User: How does this 63-residue minibinder sit on its target, a polyketide cyclase from Chitinophagaceae?

Target: MVNVINEIVINLPKEKVSAFVSDPANAPHWCTHIRSVEFSKGMPLRAGTQLVINEQVMHRYQQHTYEVVEFIAGQKMVMRTESNGMMLETTFGWQAVDENRTCMRLRHRARPAGISKAITPLFALSISSYSRRNLKYLKRLLEYSVRKMIVL

Starting binder: SFEMAKSMRITGFRAFEEKFDDPNDRADIRALIKAIDDADDDDELDDLASQAFVLAAQFYMSQ

Backbone model:
Amino acid sequence: MVNVINEIVINLPKEKVSAFVSDPANAPHWCTHIRSVEFSKGMPLRAGTQLVINEQVMHRYQQHTYEVVEFIAGQKMVMRTESNGMMLETTFGWQAVDENRTCMRLRHRARPAGISKAITPLFALSISSYSRRNLKYLKRLLEYSVRKMIVL
Amino acid sequence: SFEMAKSMRITGFRAFEEKFDDPNDRADIRALIKAIDDADDDDELDDLASQAFVLAAQFYMSQ
């Protein structure tokens, strides 16, 4: 079981950060290689909500279905996908540092299948890089939006 | 160190390359390894490793 945690401080109130991140339509703006997310927009996010994520990297295109397994607005969201014995789970956490700053935490858990013992550490390092890159882009995106008076 | 982190990633991605049969997939991984070798800072290395994660996850979930 791989378990990677990264966090970042974003200079926005928790309600704004968590509302932006927990809206699946925003994922292509800050998550690398996500092209689109399909989900039922007539229902609030909740446990059982399914998210169909369309990804592209280089010349590969794939679609993965994630399920929201826990959602506590403003505090926590957990989503999980499993295919061919490979499980990936992402936990989003938000905690106010103060009125204007949020600590956002990403936890990625993975149960690899078909990944050798020699490659597992590389997989963990790659997840960590993926998480850090996405957090840095999110911070830049949200903090730029405030400076430009762009509605989140 | 930065060079040690780079070397570890390159070694691992060469082993990962061996999992692919498609010549285009193998060429993509070779291009990624070359870009990692040429990387000059941690931010560039993180961007490249992020691509590697997405590629690896797609491969293992699609088998």
């Amino acid at each position: 079981m791989v378990n990677v945690i990264n966090e970042i401080v974003i200079n926005l109130p928790k309600e704004k950060v968590s509302a932006f991140v927990s809206d699946p339509a925003n994922a292509p703006h800050w998550c690398t290689h996500i092209r689109s997310v399909e989900f039922s927009k007539g229902m609030p996010l909740r446990a059982g909500t399914q998210l169909v994520i369309n990804e592209q990297v280089m010349h590969r295109y794939q679609q993965h279905t994630y399920e929201v397994v826990e959602f506590i607005a403003g505090q926590k969201m957990v989503m999980r996908t499993e295919s061919n014995g490979m499980m990936l789970e992402t936990t989003f956490g938000w905690q106010a540092v103060d009125e204007n700053r949020t600590c956002m935490r990403l936890r990625h858990r993975a149960r690899p299948a078909g990944i050798s013992k020699a490659i597992t550490p590389l997989f963990a390092l790659s997840i960590s890089s993926y998480s850090r890159r996405n957090l840095k882009y999110l911070k830049r995106l949200l903090e730029y939006s405030v400076r430009k008076m762009i509605v989140l | 160190s930065f060079e040690m982190a780079k070397s570890m990633r390159i070694t691992g991605f060469r082993a990962f390359e061996e999992k692919f049969d498609d010549p285009n997939d193998r060429a993509d991984i070779r291009a990624l390894i070359k870009a990692i070798d040429d990387a000059d800072d941690d931010d560039e290395l993180d961007d490249l490793a992020s691509q590697a994660f997405v590629l690896a996850a797609q491969f293992y979930m699609s088998q």

Expert: All structures and outcomes here are computed rather than measured, so real binding may differ. Helix 3 supplies most of the interface. Its Phe53 lies against target Phe123, Ser126, Ile127 and Tyr130, and its Met61 nestles among target His64, Thr81, Ser83, Met86 and Leu88. Binder Asp43, Asp46 and Asp47 face the target's basic Arg132, Arg133 and Lys136. Helix 2 meets target Met58, His59 and Arg60, while helix 1 passes target Leu122.

User: What does Asp28→Glu do in helix 2?

Expert: Predicted binding is essentially unchanged. Both acids touch target Met58 and hydrogen-bond to His59, so the extra length seems to add little. The starting design remains the parent sequence.

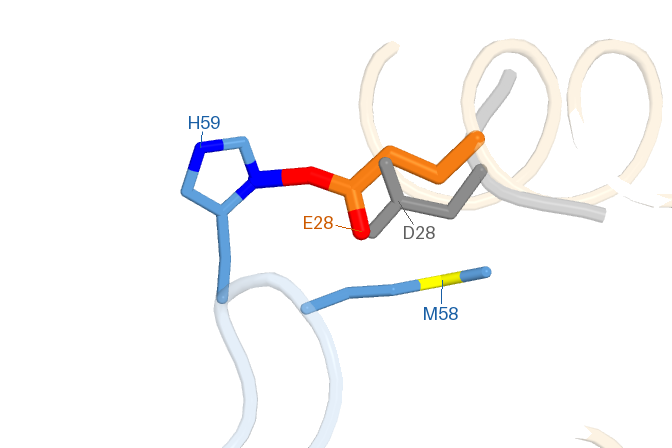
Asp28→Glu beside target Met58 and His59, with the old side chain gray, the new one orange and target residues blue. These views use one predicted model apiece and draw its polar contacts as dashes; the text follows the consensus of the predictions, so the two can differ.

User: And Phe53→Leu in helix 3?

Expert: This variant is predicted to bind more weakly. It cannot be placed reliably, but leucine may be too small to replace the ring spanning target Phe123, Ser126, Ile127 and Tyr130.

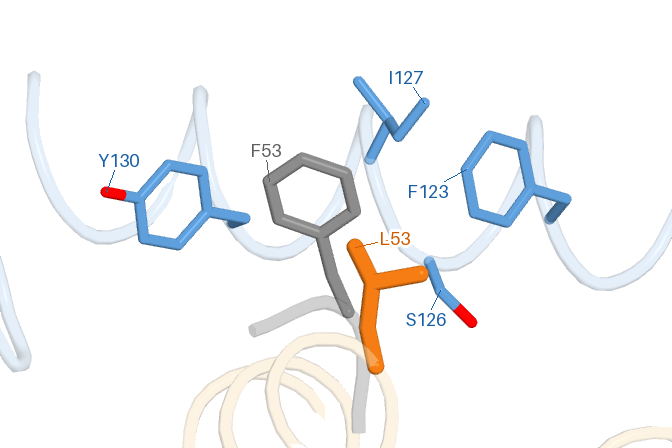
Phe53→Leu with target Phe123, Ser126, Ile127 and Tyr130.

User: What about Phe53→Met?

Expert: Predicted binding is reduced, again without a dependable pose. A flexible hydrophobic chain apparently cannot stand in for the flat ring, so Phe53 stays.

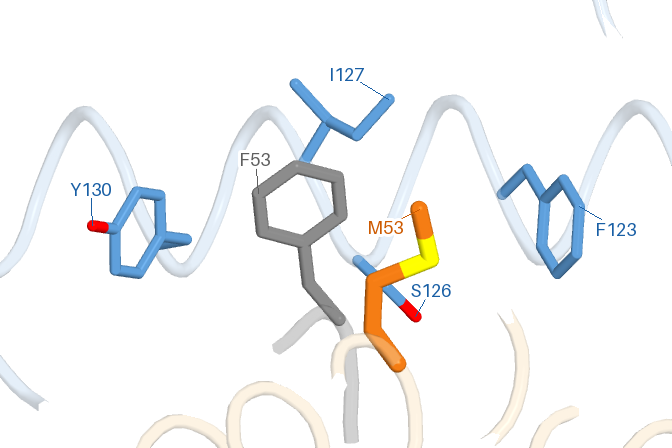
Phe53→Met with target Phe123, Ser126, Ile127 and Tyr130.

User: How do Asp43→Glu, Phe53→His, Gln58→Thr and Met61→Val fare together?

Expert: They are predicted to be very damaging. In the parent sequence, these helix 3 residues reach target Lys136, the Phe123 patch, Gln62 and the Met86 patch, respectively. The new arrangement is uncertain, and no single mutation can be blamed.

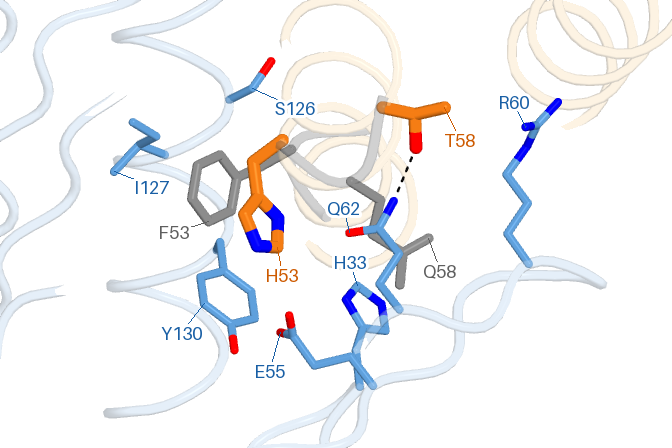
Phe53→His and Gln58→Thr with target Gln62, Ser126, Ile127 and Tyr130.

User: What happens with Tyr60→Ile?

Expert: It is predicted to be tolerated, without a gain, and is not kept. Near the end of helix 3, tyrosine touches target Gly114 and Ile115, whereas isoleucine meets Met86, Ser116 and Phe123, perhaps an even trade.

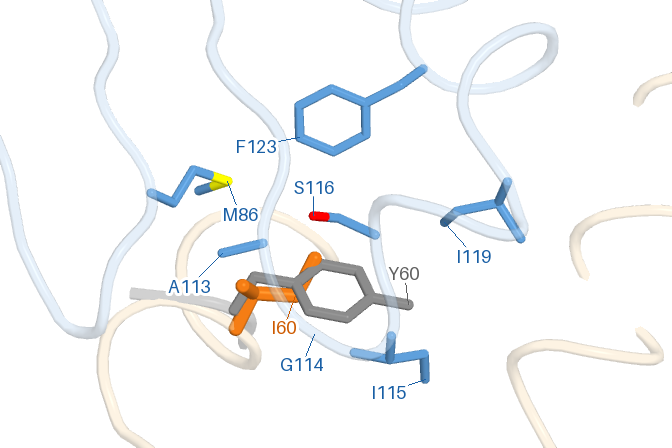
Tyr60→Ile with target Met86, Gly114, Ile115, Ser116 and Phe123.

User: And Ala49→Phe?

Expert: Predicted binding is improved. From helix 3, alanine only grazes target Ser126 and Ser129, while phenylalanine rests on Leu125 and Ser126. Covering this surface plausibly outweighs the loss of binder Arg9's hydrogen bond to target Ser129 and binder Asp46's salt bridge to target Lys136. Phe49 enters the parent sequence.

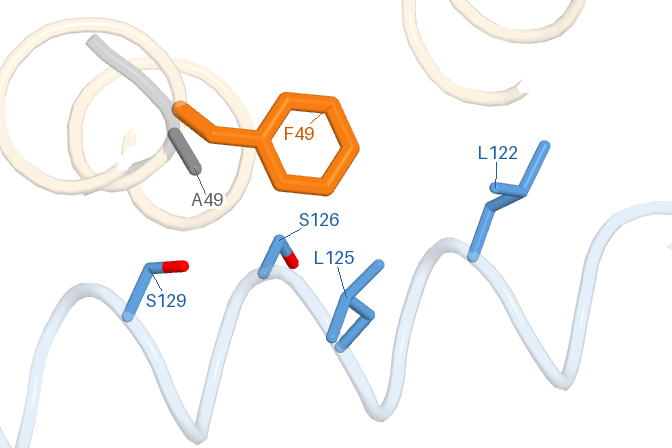
Ala49→Phe with target Leu122, Leu125, Ser126 and Ser129.

User: What does Asp46→Glu do?

Expert: It is predicted to be damaging, so Asp46 stays. Glutamate keeps the salt bridge to target Arg132 and adds one to Lys136, but loses the hydrogen bond to Ser129. The shorter acid's fit may matter more than another charge pair.

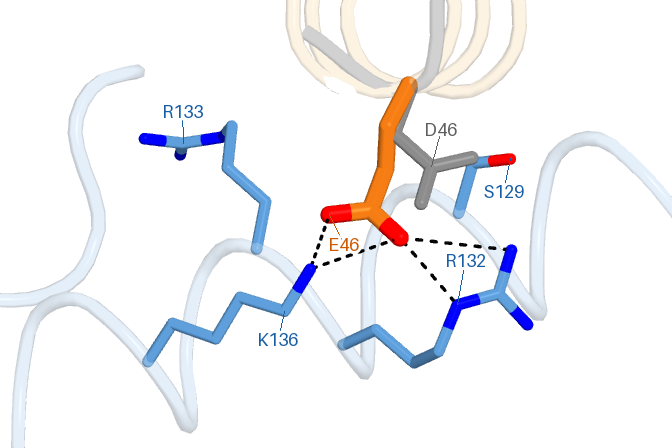
Asp46→Glu with target Ser129, Arg132, Arg133 and Lys136.

User: How about Ala52→Thr, Phe53→Tyr, Ala56→Val and Gln63→Leu?

Expert: Predicted binding is greatly reduced. Binder Tyr53 exchanges target Leu88 for His33, and binder Val56 reaches beyond target Phe123 to Leu122 and Ser126. Binder Thr52 makes little contact, while the terminal Leu63 finds target Ile119. The binder shifts, possibly because the bulkier helix face no longer seats as before.

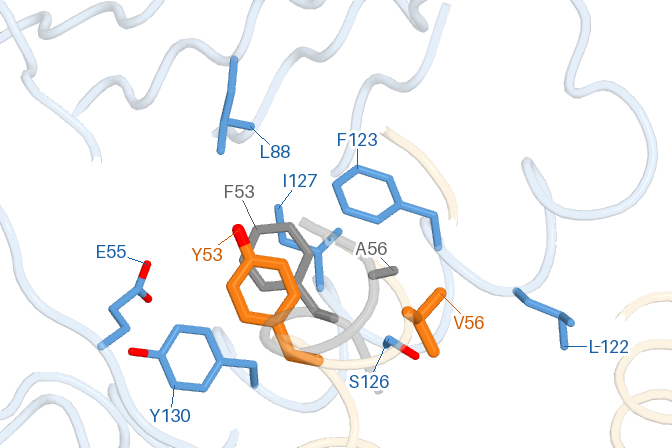
Phe53→Tyr and Ala56→Val with target Leu88, Leu122, Phe123 and Tyr130.

User: And Phe20→Val, Asp46→Thr, Ser50→Lys and Leu55→Phe?

Expert: This variant is predicted to bind much more weakly, and its placement is unresolved. The original residues contact target Arg60, Arg132, Tyr130 and Val57, respectively. Removing an acid and adding lysine near the basic patch could be unfavorable, though neither change is isolated.

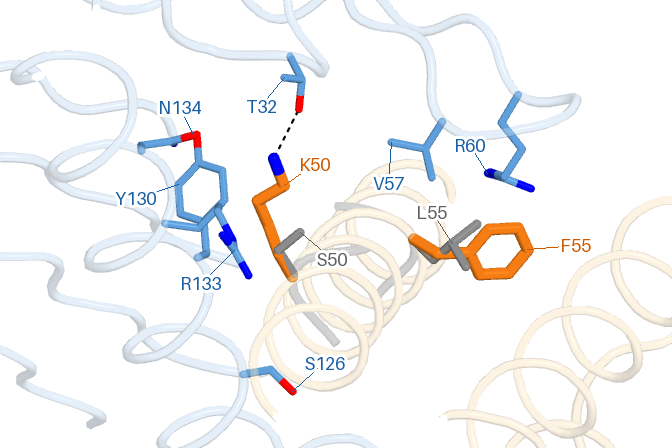
Ser50→Lys and Leu55→Phe with target Val57, Arg60, Tyr130 and Arg133.

User: What about Phe13→Leu in helix 1?

Expert: Predicted binding is greatly improved, and Leu13 is carried forward. Phenylalanine has no consistent target contact in the parent sequence, and leucine merely brushes target Leu122. The contacts do not explain so large a gain.

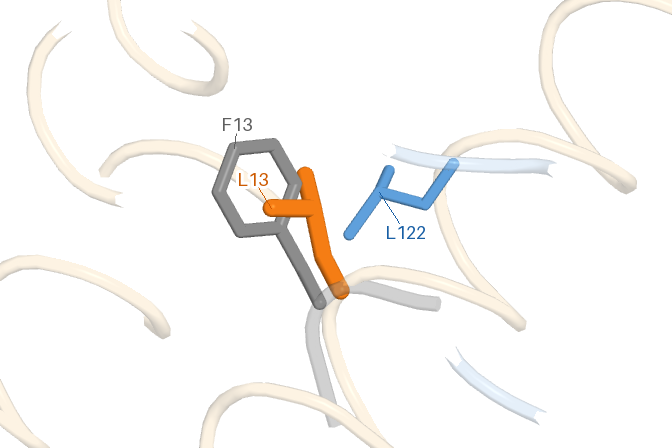
Phe13→Leu beside target Leu122.

User: What comes of Leu13→Trp, Asp28→Val, Leu55→Phe and Met61→Ser?

Expert: The combination is predicted to be very damaging, and no trustworthy pose emerges. Valine lacks the acid that hydrogen-bonds to target His59, and serine is probably too small for methionine's site by target Met86 and Leu88. The two added aromatic residues could also contribute.

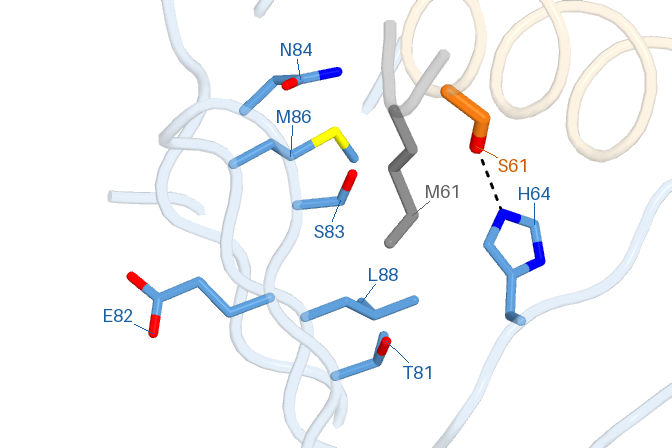
Met61→Ser with target His64, Thr81, Ser83, Met86 and Leu88.

User: And Arg9→Phe in helix 1?

Expert: Predicted binding is reduced. Arginine sits near the like-charged target Arg132, whereas phenylalanine covers target Leu122, Leu125 and Ser126. However, binder Phe49 loses target Leu125, Ser126 and Ser129, suggesting that the rings compete for one surface. The parent sequence stands.

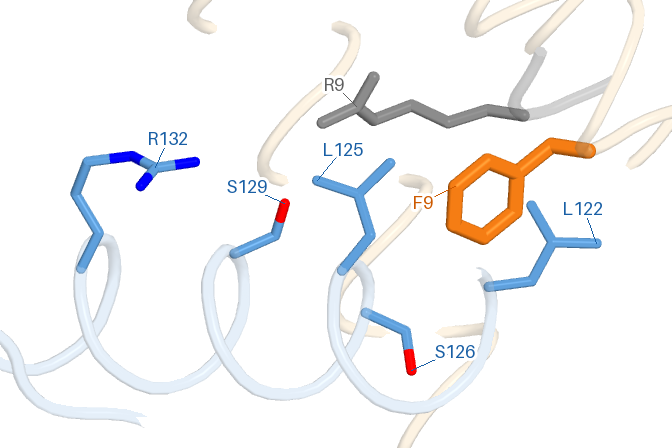
Arg9→Phe with target Leu122, Leu125, Ser126 and Arg132.

User: How do Ala15→Trp, Phe16→Val, Asn24→Leu and Gln63→Ser fare?

Expert: The variant is predicted to bind more weakly. Binder Trp15 settles on target Ile119, but Val16 loses the old ring's light contacts and Leu24 remains peripheral. Backbone hydrogen bonds also rearrange near the binder's tail, with its Gln58 losing one to target Gln62. These effects cannot be separated.

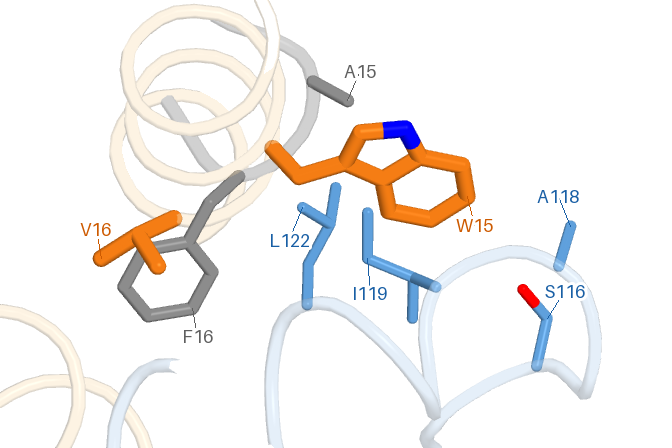
Ala15→Trp and Phe16→Val with target Ala118, Ile119 and Leu122.

User: What about Arg9→Phe, Phe16→Leu, Phe49→Gly and Phe59→Ile?

Expert: Together they are predicted to be advantageous, and all enter the parent sequence. Binder Phe9 takes over target Leu125 and Ser126, which binder Gly49 largely vacates. Binder Leu16 now lies against target Leu122, while binder Ile59 skims target Arg60. Since Arg9→Phe alone reduces predicted binding, its companions matter. Removing the competing ring is a plausible reason, but no variant isolates it.

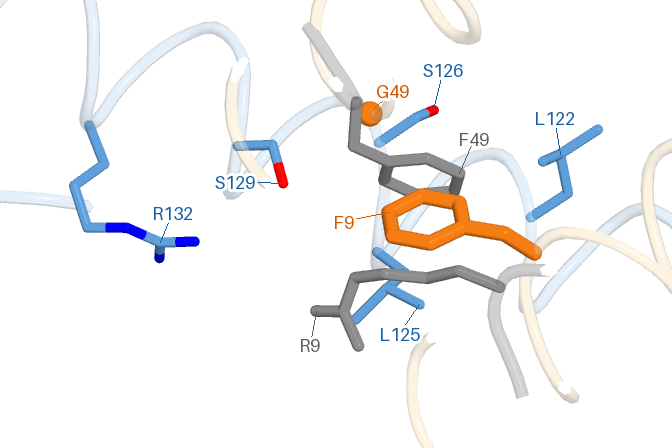
Arg9→Phe and Phe49→Gly with target Leu122, Leu125, Ser126 and Ser129.

User: What does Gln58→Phe do in helix 3?

Expert: Predicted binding is about the same, so Gln58 stays. The ring keeps the contact with target Gln62 and spreads over neighbors including Val57, Tyr61 and His64, but gives up glutamine's hydrogen bond to the target Glu55 backbone. Broader packing may only offset that loss.

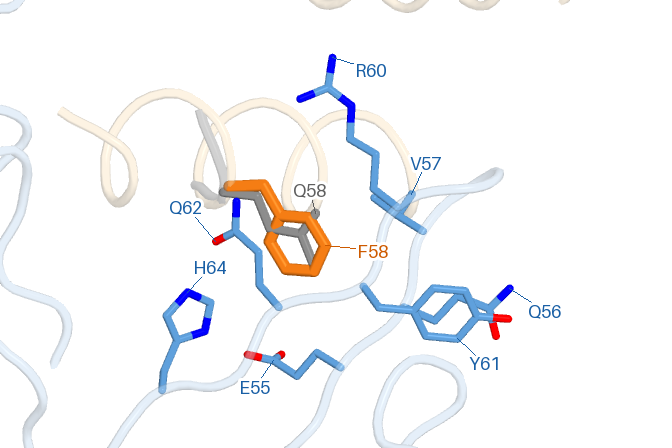
Gln58→Phe with target Glu55, Val57, Tyr61, Gln62 and His64.

User: And Leu13→Val, Val54→Glu, Leu55→Phe and Tyr60→Thr?

Expert: Predicted binding is sharply reduced. Binder Val13 retains target Leu122, and binder Phe55 trades target Arg60 for Met58. Binder Glu54 hydrogen-bonds to target His33 but loses Tyr130, while binder Thr60 gives up target Gly85, Met86, Ile119 and Phe123. Lost hydrophobic coverage and a charge in a packed site may both contribute.

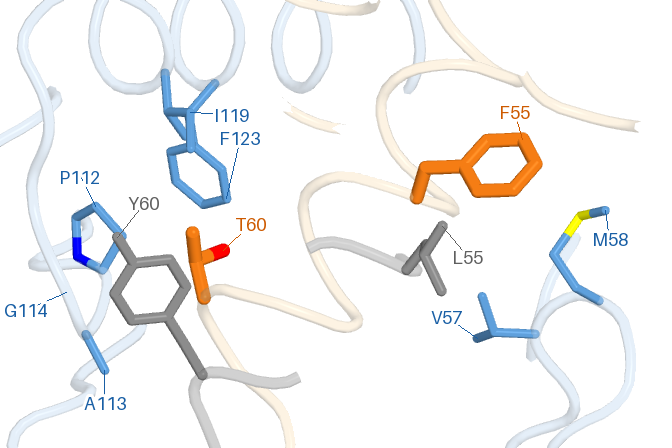
Tyr60→Thr and Leu55→Phe with target Met58, Pro112, Ile119 and Phe123.

User: How about Phe9→Ile, Gly12→Tyr, Asn24→Asp and Tyr60→Phe?

Expert: This set is predicted to be very damaging. Binder Ile9 hardly reaches target Leu125, and binder Tyr12 occupies target Leu122 as binder Leu13 and Leu16 lose it, suggesting crowding along helix 1. Binder Asp24 also gains target His59, and binder Phe60 moves toward target Gly114 and Ile115, so the cause is uncertain.

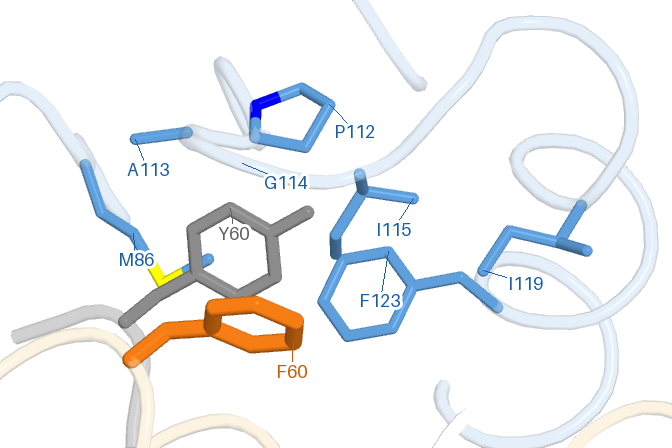
Tyr60→Phe with target Met86, Gly114, Ile115 and Phe123.

User: What happens with Leu13→Tyr, Phe53→Val, Gln58→His and Tyr60→Leu?

Expert: The variant is predicted to bind more weakly. Binder Tyr13 and His58 hydrogen-bond to target Ser126 and Glu55, respectively, and binder Leu60 still touches target Met86 and Phe123. Binder Val53, however, retains only target Ser126 from the ring's broad footprint. That loss fits the single mutations at 53, though it is not isolated here.

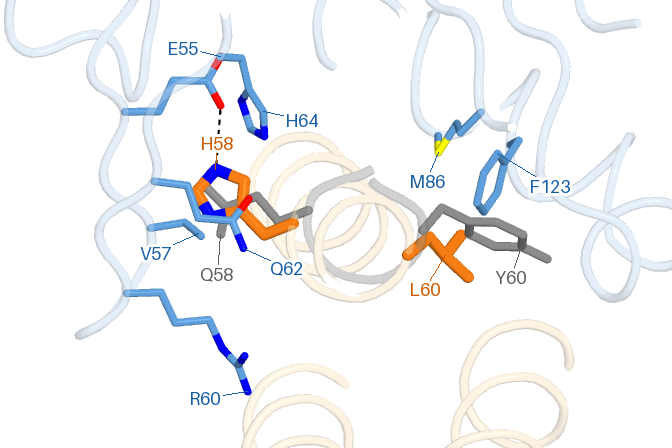
Tyr60→Leu and Gln58→His with target Glu55, Gln62, Met86 and Phe123.

User: Which design comes out best, and what does this target want?

Expert: The best carries Arg9→Phe, Phe13→Leu, Phe16→Leu, Ala49→Gly and Phe59→Ile, and is predicted to bind much more tightly than the start.

Final binder: SFEMAKSMFITGLRALEEKFDDPNDRADIRALIKAIDDADDDDELDDLGSQAFVLAAQIYMSQ

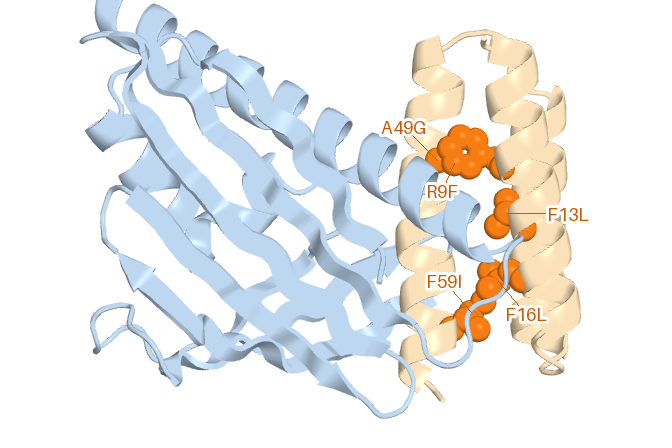
The final complex, with the target pale blue, the binder pale orange and side chains that differ from the start as orange spheres.

The predictions favor a helix 3 built around Phe53, with hydrophobic Val54, Tyr60 and Met61 alongside, although isoleucine is tolerated at 60 in the starting design and the evidence for 54 and 61 comes only from contacts and combined mutations. They favor acids facing the target's basic patch, with aspartate over glutamate at binder position 46, while 58 accepts glutamine or phenylalanine.

On helix 1, they favor leucine at 13, and possibly 16, beside target Leu122. Target Leu125 and Ser126 appear to want one aromatic ring, from binder position 9 or 49. The predictions argue against placing rings at both, replacing Phe53 or, less certainly, adding positive charge near the target's basic patch.